Student: The target is Exosporium protein C from Bacillales, with this sequence: MPEIILDYKASEPSNQTGGVPAFPLPVGGIQLADLGIFIVPPVPATNRIELKGTIGIQALTGTPVVIFRIFRQADGVGPEVEIFNKRVTPEPAPAEAFYTVSFSTIDFNVAASSGFIVYRLRGEVLSVPAGTVNVVGPVTFTGLAVGNID

The starting design is a 93-residue minibinder: SARERLERIAEAVYRPLKAYLEGHPDLDVDSVEAFQALSGELFVFIRFHDKSKGDYPALSAKFLAVPLKDLDADNLGSLSNLRLIVSRMKELQ

Folding the sequences together gives this model.
């Protein structure tokens, strides 16, 4: 059976480096973006949600270890489930330590009784080893839901 | 069409809610969508954020789903509906 598009959503807090006021990535994490995606009637026999993101950071001090994570919350309530993470170790430099981190991942066969799903993109820096990083932009987050109608 | 009906419901909530929140110290609404759940039940799906948290709305953004049955559907922009929606936003903060 051919695939059909169920929904497409995009969030773009910033499309360029310096496009947002710089703010630190904290230990314990902070939300960078979110999406609300519908997998509505007719409910497909199978689905997948392709998730893509881009986050511009500046490494400031130390030896920072950064983790970006995606959480899914089916029906917008209940537990948030981590479905993806990406670790980067950007090296600070006195003048130019800008890094743009991108990812593409897929969430397979997601069940949501209401037909909607929340995805949350978070970023954090580890406390050990010590290091500091700012988010400076760009920040984009997109979700494309596709499926089969049985 | 069913899409047009859902769009009218969403707009009927969005405009009054946006206006109601203009004076609110913390809450701002970003979007309202309407959808029909698999059960056939209608919902409004509201994205909102805490405007006291600075210039990056996505940091505090959350989604709220409100069943239409919890609202006065004959007057979606009523003060009683707006107070209910805001109360539920505050529970999520």
């Amino acid at each position: 059976m051919p695939e059909i598009i169920l929904d497409y959503k995009a969030s773009e807090p910033s499309n360029q480096t310096g496009g947002v006021p710089a703010f630190p990535l904290p230990v314990g994490g902070i939300q960078l973006a979110d999406l609300g995606i519908f997998i509505v009637p007719p409910v497909p026999a199978t689905n997948r949600i392709e998730l893509k993101g881009t986050i511009g950071i500046q490494a400031l001090t130390g030896t920072p270890v950064v983790i970006f994570r995606i959480f899914r919350q089916a029906d917008g309530v209940g537990p948030e489930v981590e479905i993806f993470n990406k670790r980067v170790t950007p090296e600070p430099a006195p003048a130019e330590a800008f890094y743009t981190v991108s990812f593409s991942t897929i969430d397979f066969n997601v069940a949501a009784s209401s037909g909607f799903i929340v995805y949350r993109l978070r970023g954090e820096v580890l406390s050990v080893p010590a290091g500091t990083v700012n988010v400076v932009g760009p920040v984009t987050f997109t979700g494309l839901a596709v499926g089969n109608i049985d | 069409s069913a899409r047009e009906r859902l769009e009218r419901i969403a707009e009927a909530v969005y405009r009054p809610l946006k206006a109601y929140l203009e004076g609110h110290p913390d809450l701002d609404v970003d979007s309202v969508e309407a959808f029909q759940a698999l059960s056939g039940e209608l919902f409004v799906f509201i994205r909102f954020h805490d405007k006291s948290k600075g210039d990056y709305p996505a940091l505090s953004a959350k989604f709220l789903a409100v069943p239409l049955k919890d609202l006065d559907a004959d007057n979606l922009g009523s003060l009683s509906n707006l107070r209910l929606i805001v109360s539920r936003m505050k529970e999520l903060q």

Where do they meet?

Tutor: Three binder strands lie against a target sheet that presents Leu35, Gly36, Phe38, Phe116 and Val118, along with the charged Lys9 and Asp34. A binder loop hydrogen-bonds to target Gln31 and Leu32 and reaches a nonpolar patch around Pro13, Val20 and Phe23. The structures and effects discussed here are all computed predictions, untested by experiment.

Student: What happens if a candidate changes binder leucine 38 to aspartate and leucine 59 to phenylalanine?

Tutor: The pair is expected to reduce affinity sharply, so the start remains the best design so far. Both are loop positions: Leu38 grazes the target near Pro41 and Ser114, while Leu59 rests on target Phe23 and Ile30. The candidate has no reliable bound arrangement, so its contacts cannot tell us whether the added charge or the larger ring is responsible.

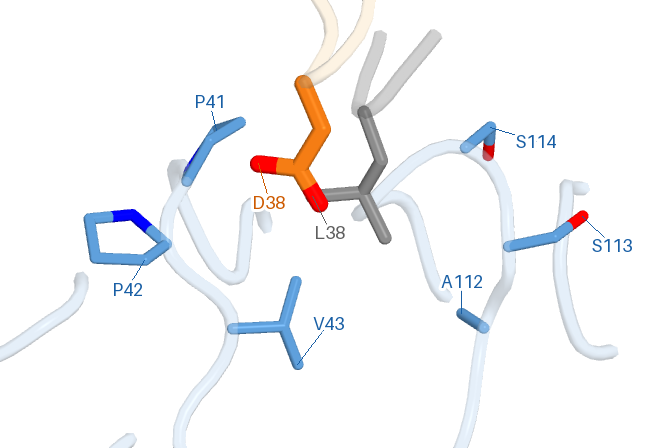
Binder leucine 38 to aspartate near target Pro41 and Ser114, with the old side chain gray, the new one orange and target residues blue. In every panel, a dashed line is a polar contact in that particular model; the description keeps to bonds found in a majority of the models.

Student: How about phenylalanine 45 to tyrosine with tyrosine 56 to phenylalanine?

Tutor: Predicted binding diminishes greatly. Binder Phe45, on the second strand, covers target Gly36, Phe38 and Phe116, and the loop residue Tyr56 hydrogen-bonds to the backbone of target Leu32. Adding a hydroxyl in nonpolar surroundings could be costly, as could removing one that has a partner, but no convincing complex emerges to distinguish them.

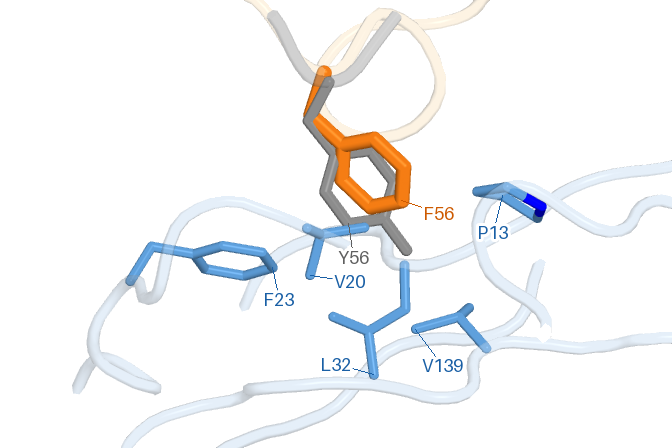
Binder tyrosine 56 to phenylalanine, beside target Pro13, Val20, Phe23 and Leu32.

Student: And glutamine 36 to methionine with phenylalanine 63 to isoleucine?

Tutor: These are also expected to reduce affinity severely, leaving the binder's placement uncertain. Gln36, on its first strand, makes no lasting target contact, whereas Phe63, on the third, spans target Asp34, Leu35, Gly36 and Val118. Losing that broad ring seems the likelier cause, though the replacements come together.

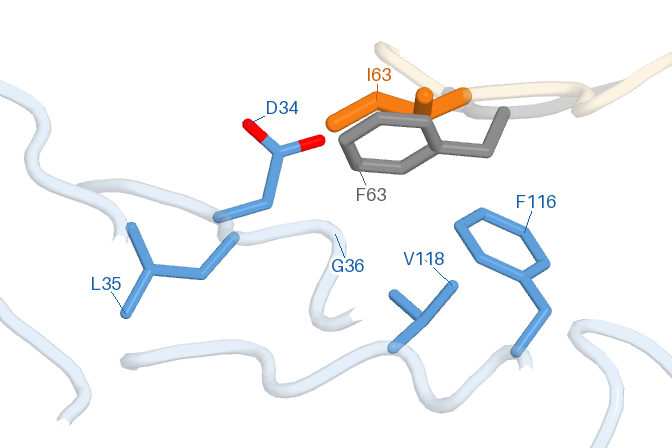
Binder phenylalanine 63 to isoleucine, facing target Asp34, Leu35, Gly36 and Val118.

Student: What about alanine 58 to leucine and lysine 62 to methionine?

Tutor: The prediction is for much diminished binding. In the binder loop, Ala58 hydrogen-bonds through its backbone to target Gln31, while Lys62 on the third strand only brushes target Asp34 and Arg120. Extra bulk might disturb the backbone pairing, or the lost charge might matter. Without a dependable complex, both remain guesses.

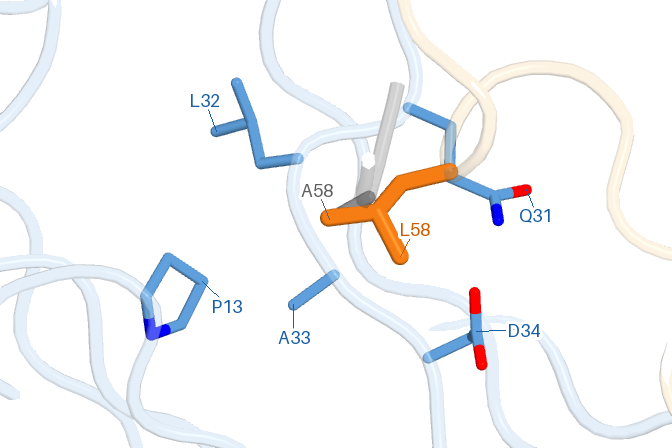
Binder alanine 58 to leucine, near target Gln31, Leu32 and Ala33.

Student: Suppose the only replacement is phenylalanine 45 to alanine.

Tutor: That is expected to enhance affinity, and the candidate becomes the best design so far. Alanine still touches target Phe38 and Phe116, giving up only Gly36. A lost contact does not explain a gain, but a small side chain may let the binder's second strand settle more comfortably against those two target rings.

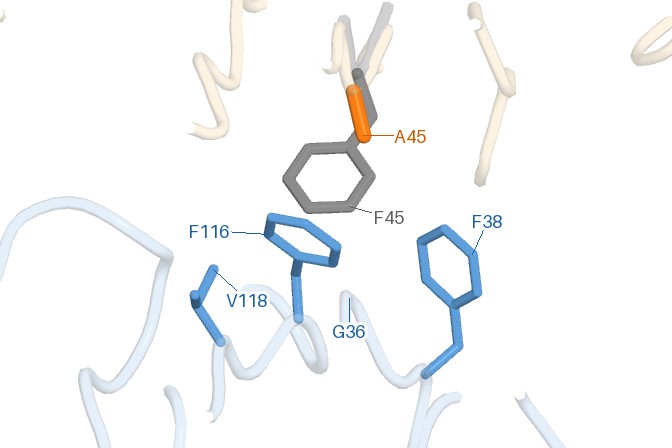
Binder phenylalanine 45 to alanine, opposite target Gly36, Phe38 and Phe116.

Student: With Ala45 carried forward, what does glutamate 33 to tryptophan do?

Tutor: It is predicted to diminish binding substantially. Glu33, on the binder's first strand, forms a salt bridge with target Lys9 and leans on target Phe38. Tryptophan touches both but cannot pair with the lysine's charge, which suggests that a large ring is poor compensation for the salt bridge.

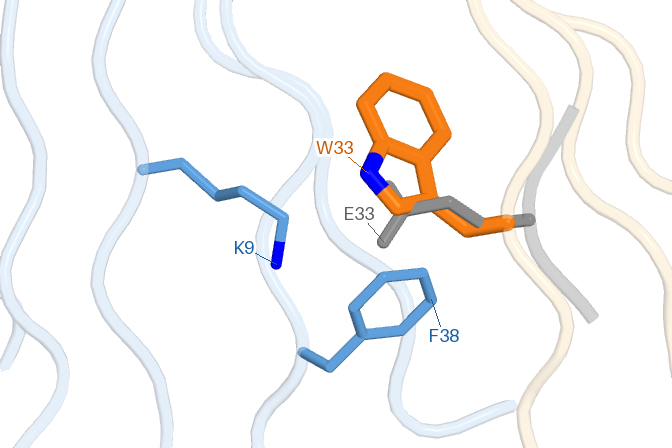
Binder glutamate 33 to tryptophan, with target Lys9 and Phe38.

Student: How does arginine 47 to glutamate fare alongside phenylalanine 63 to isoleucine?

Tutor: Together they are expected to reduce affinity. Arg47, on the binder's second strand, forms a salt bridge with target Asp34; glutamate shares that aspartate's charge and finds no stable partner. Binder Ile63 makes backbone hydrogen bonds to target Asp34 and Arg120 but no longer covers Gly36 or Val118. The whole binder shifts, and its Glu33 salt bridge breaks too, so the cost cannot be assigned to either replacement.

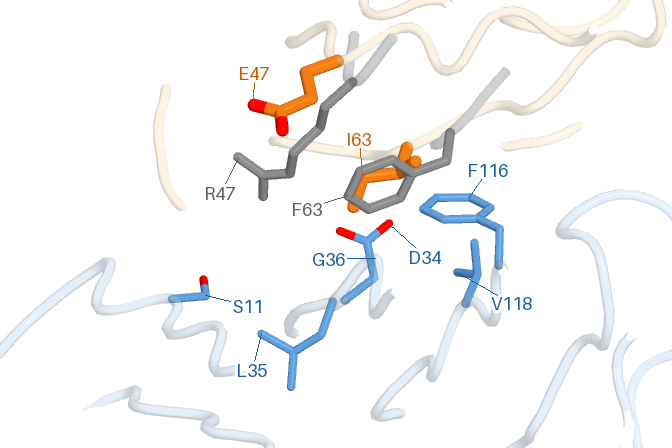
Binder phenylalanine 63 to isoleucine and arginine 47 to glutamate, around target Asp34, Gly36 and Val118.

Student: What of phenylalanine 35 to isoleucine plus leucine 38 to histidine?

Tutor: Expected affinity is greatly reduced. On the binder's first strand, Phe35 reaches target Phe38, Ser114 and Phe116, while isoleucine reaches only Phe38. In the adjoining loop, histidine trades leucine's contacts with target Val40 and Pro41 for Pro42, keeping Val43. Both the thinner aromatic packing and the more polar loop could contribute.

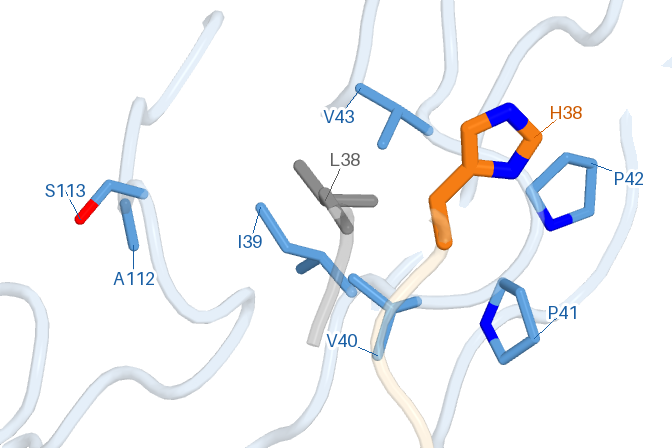
Binder leucine 38 to histidine, alongside target Val40, Pro41, Pro42 and Val43.

Student: And phenylalanine 35 to tryptophan?

Tutor: Predicted binding is essentially unchanged, so Phe35 stays. Tryptophan keeps the contacts with target Phe38, Ser114 and Phe116, adds Val40, and hydrogen-bonds to the Ser114 backbone. There appears to be room for a larger ring, but the extra contacts bring no clear benefit.

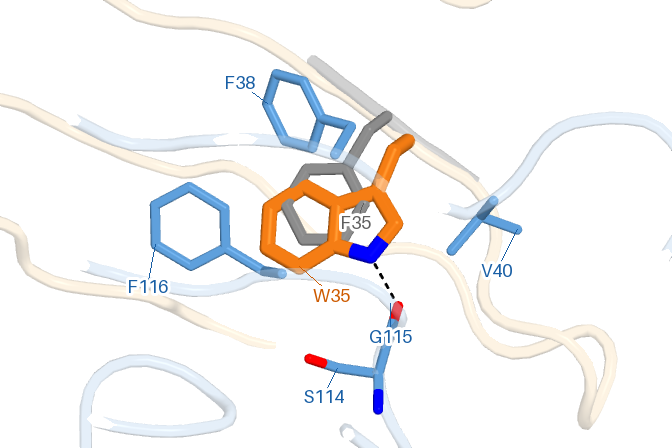
Binder phenylalanine 35 to tryptophan, among target Phe38, Val40, Ser114 and Phe116.

Student: What follows from tyrosine 56 to methionine?

Tutor: This replacement is expected to reduce affinity markedly. Methionine still lies against target Pro13, Val20 and Phe23, but loses both the packing and the backbone hydrogen bond at Leu32. Binder Leu59 also moves from target Ile30 to Leu32. Tyrosine probably suits this spot by combining a rigid nonpolar face with a polar tip.

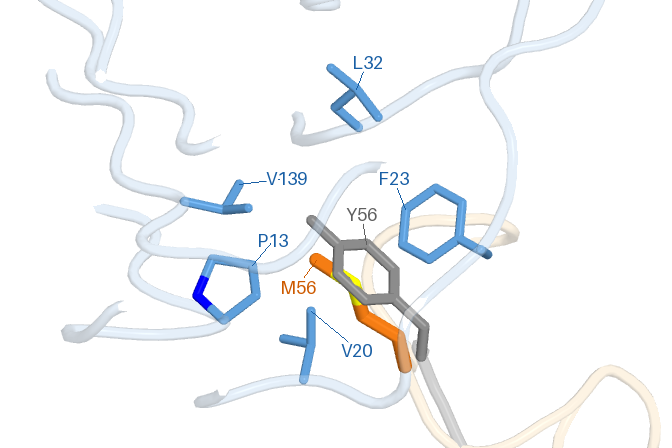
Binder tyrosine 56 to methionine, with target Pro13, Val20, Phe23 and Leu32.

Student: What does leucine 59 to phenylalanine do by itself?

Tutor: It leaves expected affinity about level and is not kept. Either side chain rests on target Phe23 and Ile30. That casts suspicion on binder Asp38 in the earlier pairing, although that candidate also differs in having Phe45.

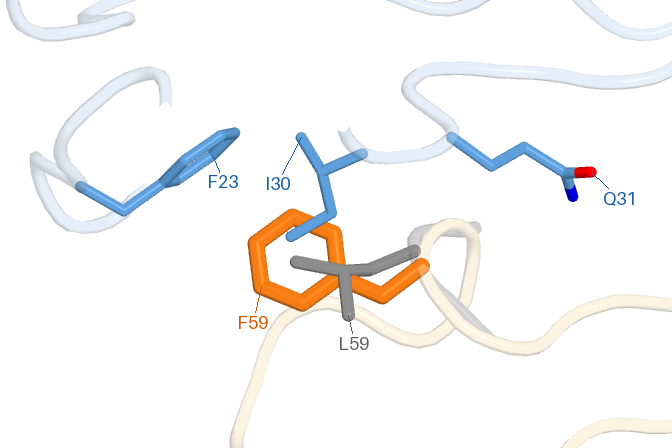
Binder leucine 59 to phenylalanine, next to target Phe23, Ile30 and Gln31.

Student: How about alanine 65 to methionine?

Tutor: It is predicted to boost binding, making this the best design so far. Ala65, on the binder's third strand, scarcely reaches target Asp75 and Phe116, while methionine settles against both. Its long, flexible side chain plausibly fills space that alanine leaves empty.

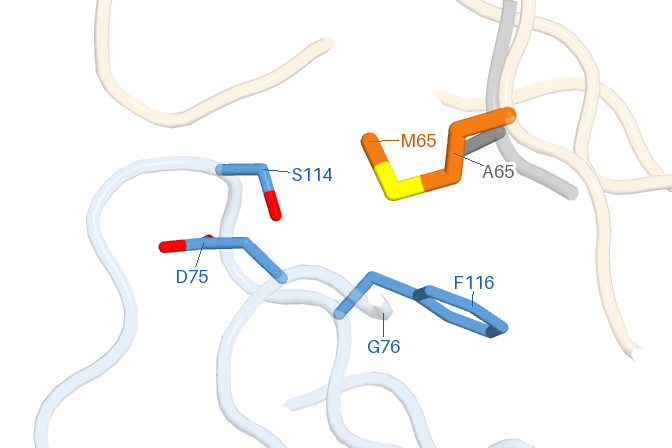
Binder alanine 65 to methionine, near target Asp75, Gly76 and Phe116.

Student: Keeping Ala45 and Met65, what if we change phenylalanine 63 to methionine?

Tutor: Binding is predicted to diminish steeply. Methionine retains target Leu35, Gly36, Phe116 and Val118 and loses Asp34, a small difference for so large an effect. Shape may be the reason: glycine has no side chain, so target Gly36 leaves a surface that a flat ring could cover better than a flexible chain.

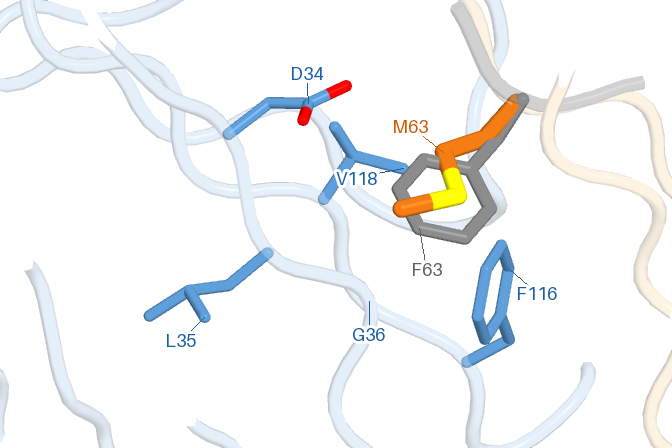
Binder phenylalanine 63 to methionine, over target Asp34, Leu35, Gly36, Phe116 and Val118.

Student: And glutamate 33 to tyrosine together with tyrosine 56 to phenylalanine?

Tutor: Reduced affinity is expected. Binder Tyr33 touches target Lys9 and Phe38 without the salt bridge. Binder Phe56 preserves the ring's packing and adds target Val139, but cannot make the hydrogen bond to Leu32. Each replacement removes a polar interaction, and either loss could account for the result.

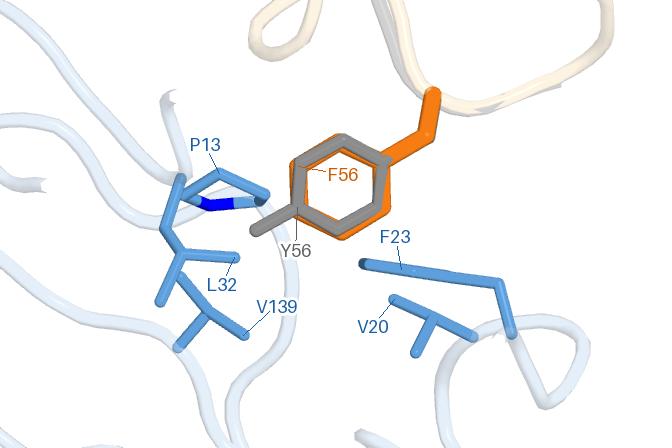
Binder tyrosine 56 to phenylalanine, amid target Pro13, Phe23, Leu32 and Val139.

Student: What about phenylalanine 63 to threonine?

Tutor: It is predicted to diminish binding drastically, with no trustworthy placement on the target. Small, branched and polar, threonine is probably unable to cover the stretch around target Gly36, Phe116 and Val118 as the ring does.

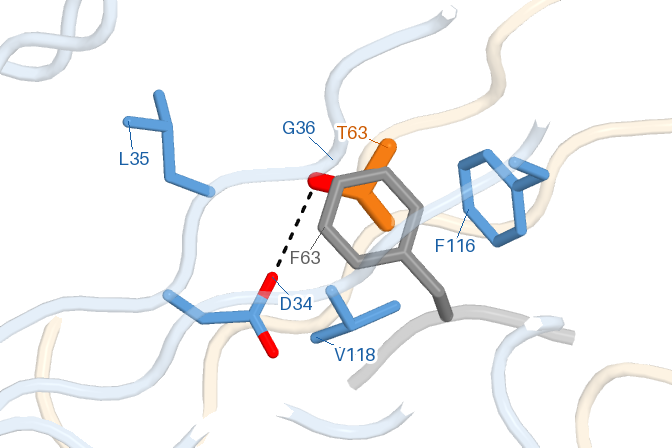
Binder phenylalanine 63 to threonine, opposite target Gly36, Phe116 and Val118.

Student: How does a candidate with leucine 59 to alanine and proline 67 to tyrosine compare?

Tutor: The pair is expected to enhance affinity, and both replacements are kept. Binder Ala59 holds on to target Ile30 but leaves Phe23. On the third strand, Pro67 has no consistent target contact, and tyrosine only skims target Ser114. Elsewhere, binder Phe43 gains target Phe38 and Phe116, while binder Phe35 and Ala37 lose Ser114. Removing proline may let the strand adopt a more regular shape, but neither replacement is seen alone.

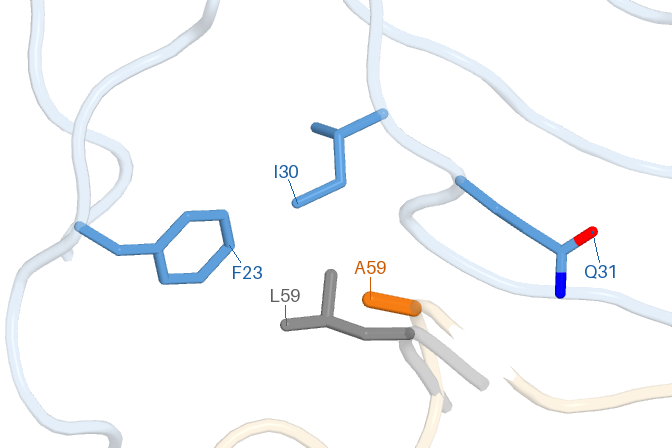
Binder leucine 59 to alanine, beside target Phe23, Ile30 and Gln31.

Student: Which design comes out best overall?

Tutor: The one combining phenylalanine 45 to alanine, leucine 59 to alanine, alanine 65 to methionine and proline 67 to tyrosine. It is predicted to bind far better than the start, with a confidently modelled interface. Its sequence is: SARERLERIAEAVYRPLKAYLEGHPDLDVDSVEAFQALSGELFVAIRFHDKSKGDYPAASAKFLMVYLKDLDADNLGSLSNLRLIVSRMKELQ

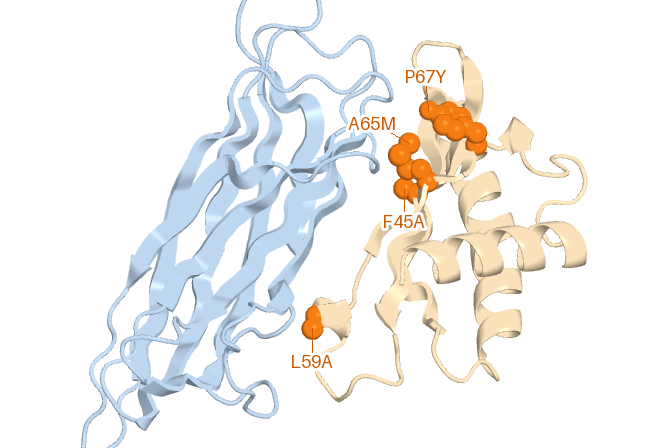
The final complex, with the target pale blue, the binder pale orange and side chains that differ from the start as orange spheres.

Student: So what does this target want from a binder?

Tutor: The predictions favor well-fitted nonpolar packing across the target's sheet. That means phenylalanine at binder position 63 over target Gly36, an aromatic ring at 35 against target Phe38 and Phe116, a small alanine at 45, and methionine's longer reach at 65. Binder Phe43 joins this cluster in the final design.

In the binder loop, they favor tyrosine at 56, packing while it hydrogen-bonds to target Leu32, with the backbones of binder Ala58 and Ala61 pairing with target Gln31. Binder position 59 seems tolerant of size, though alanine there is favored only as a pair with Tyr67.

The predictions argue against giving up the rings at binder positions 56 and 63, or putting a bulky aromatic in place of Glu33. Less certainly, because the evidence comes from paired replacements, they favor keeping a positive charge at 47 opposite target Asp34 and avoiding polar side chains at binder position 38.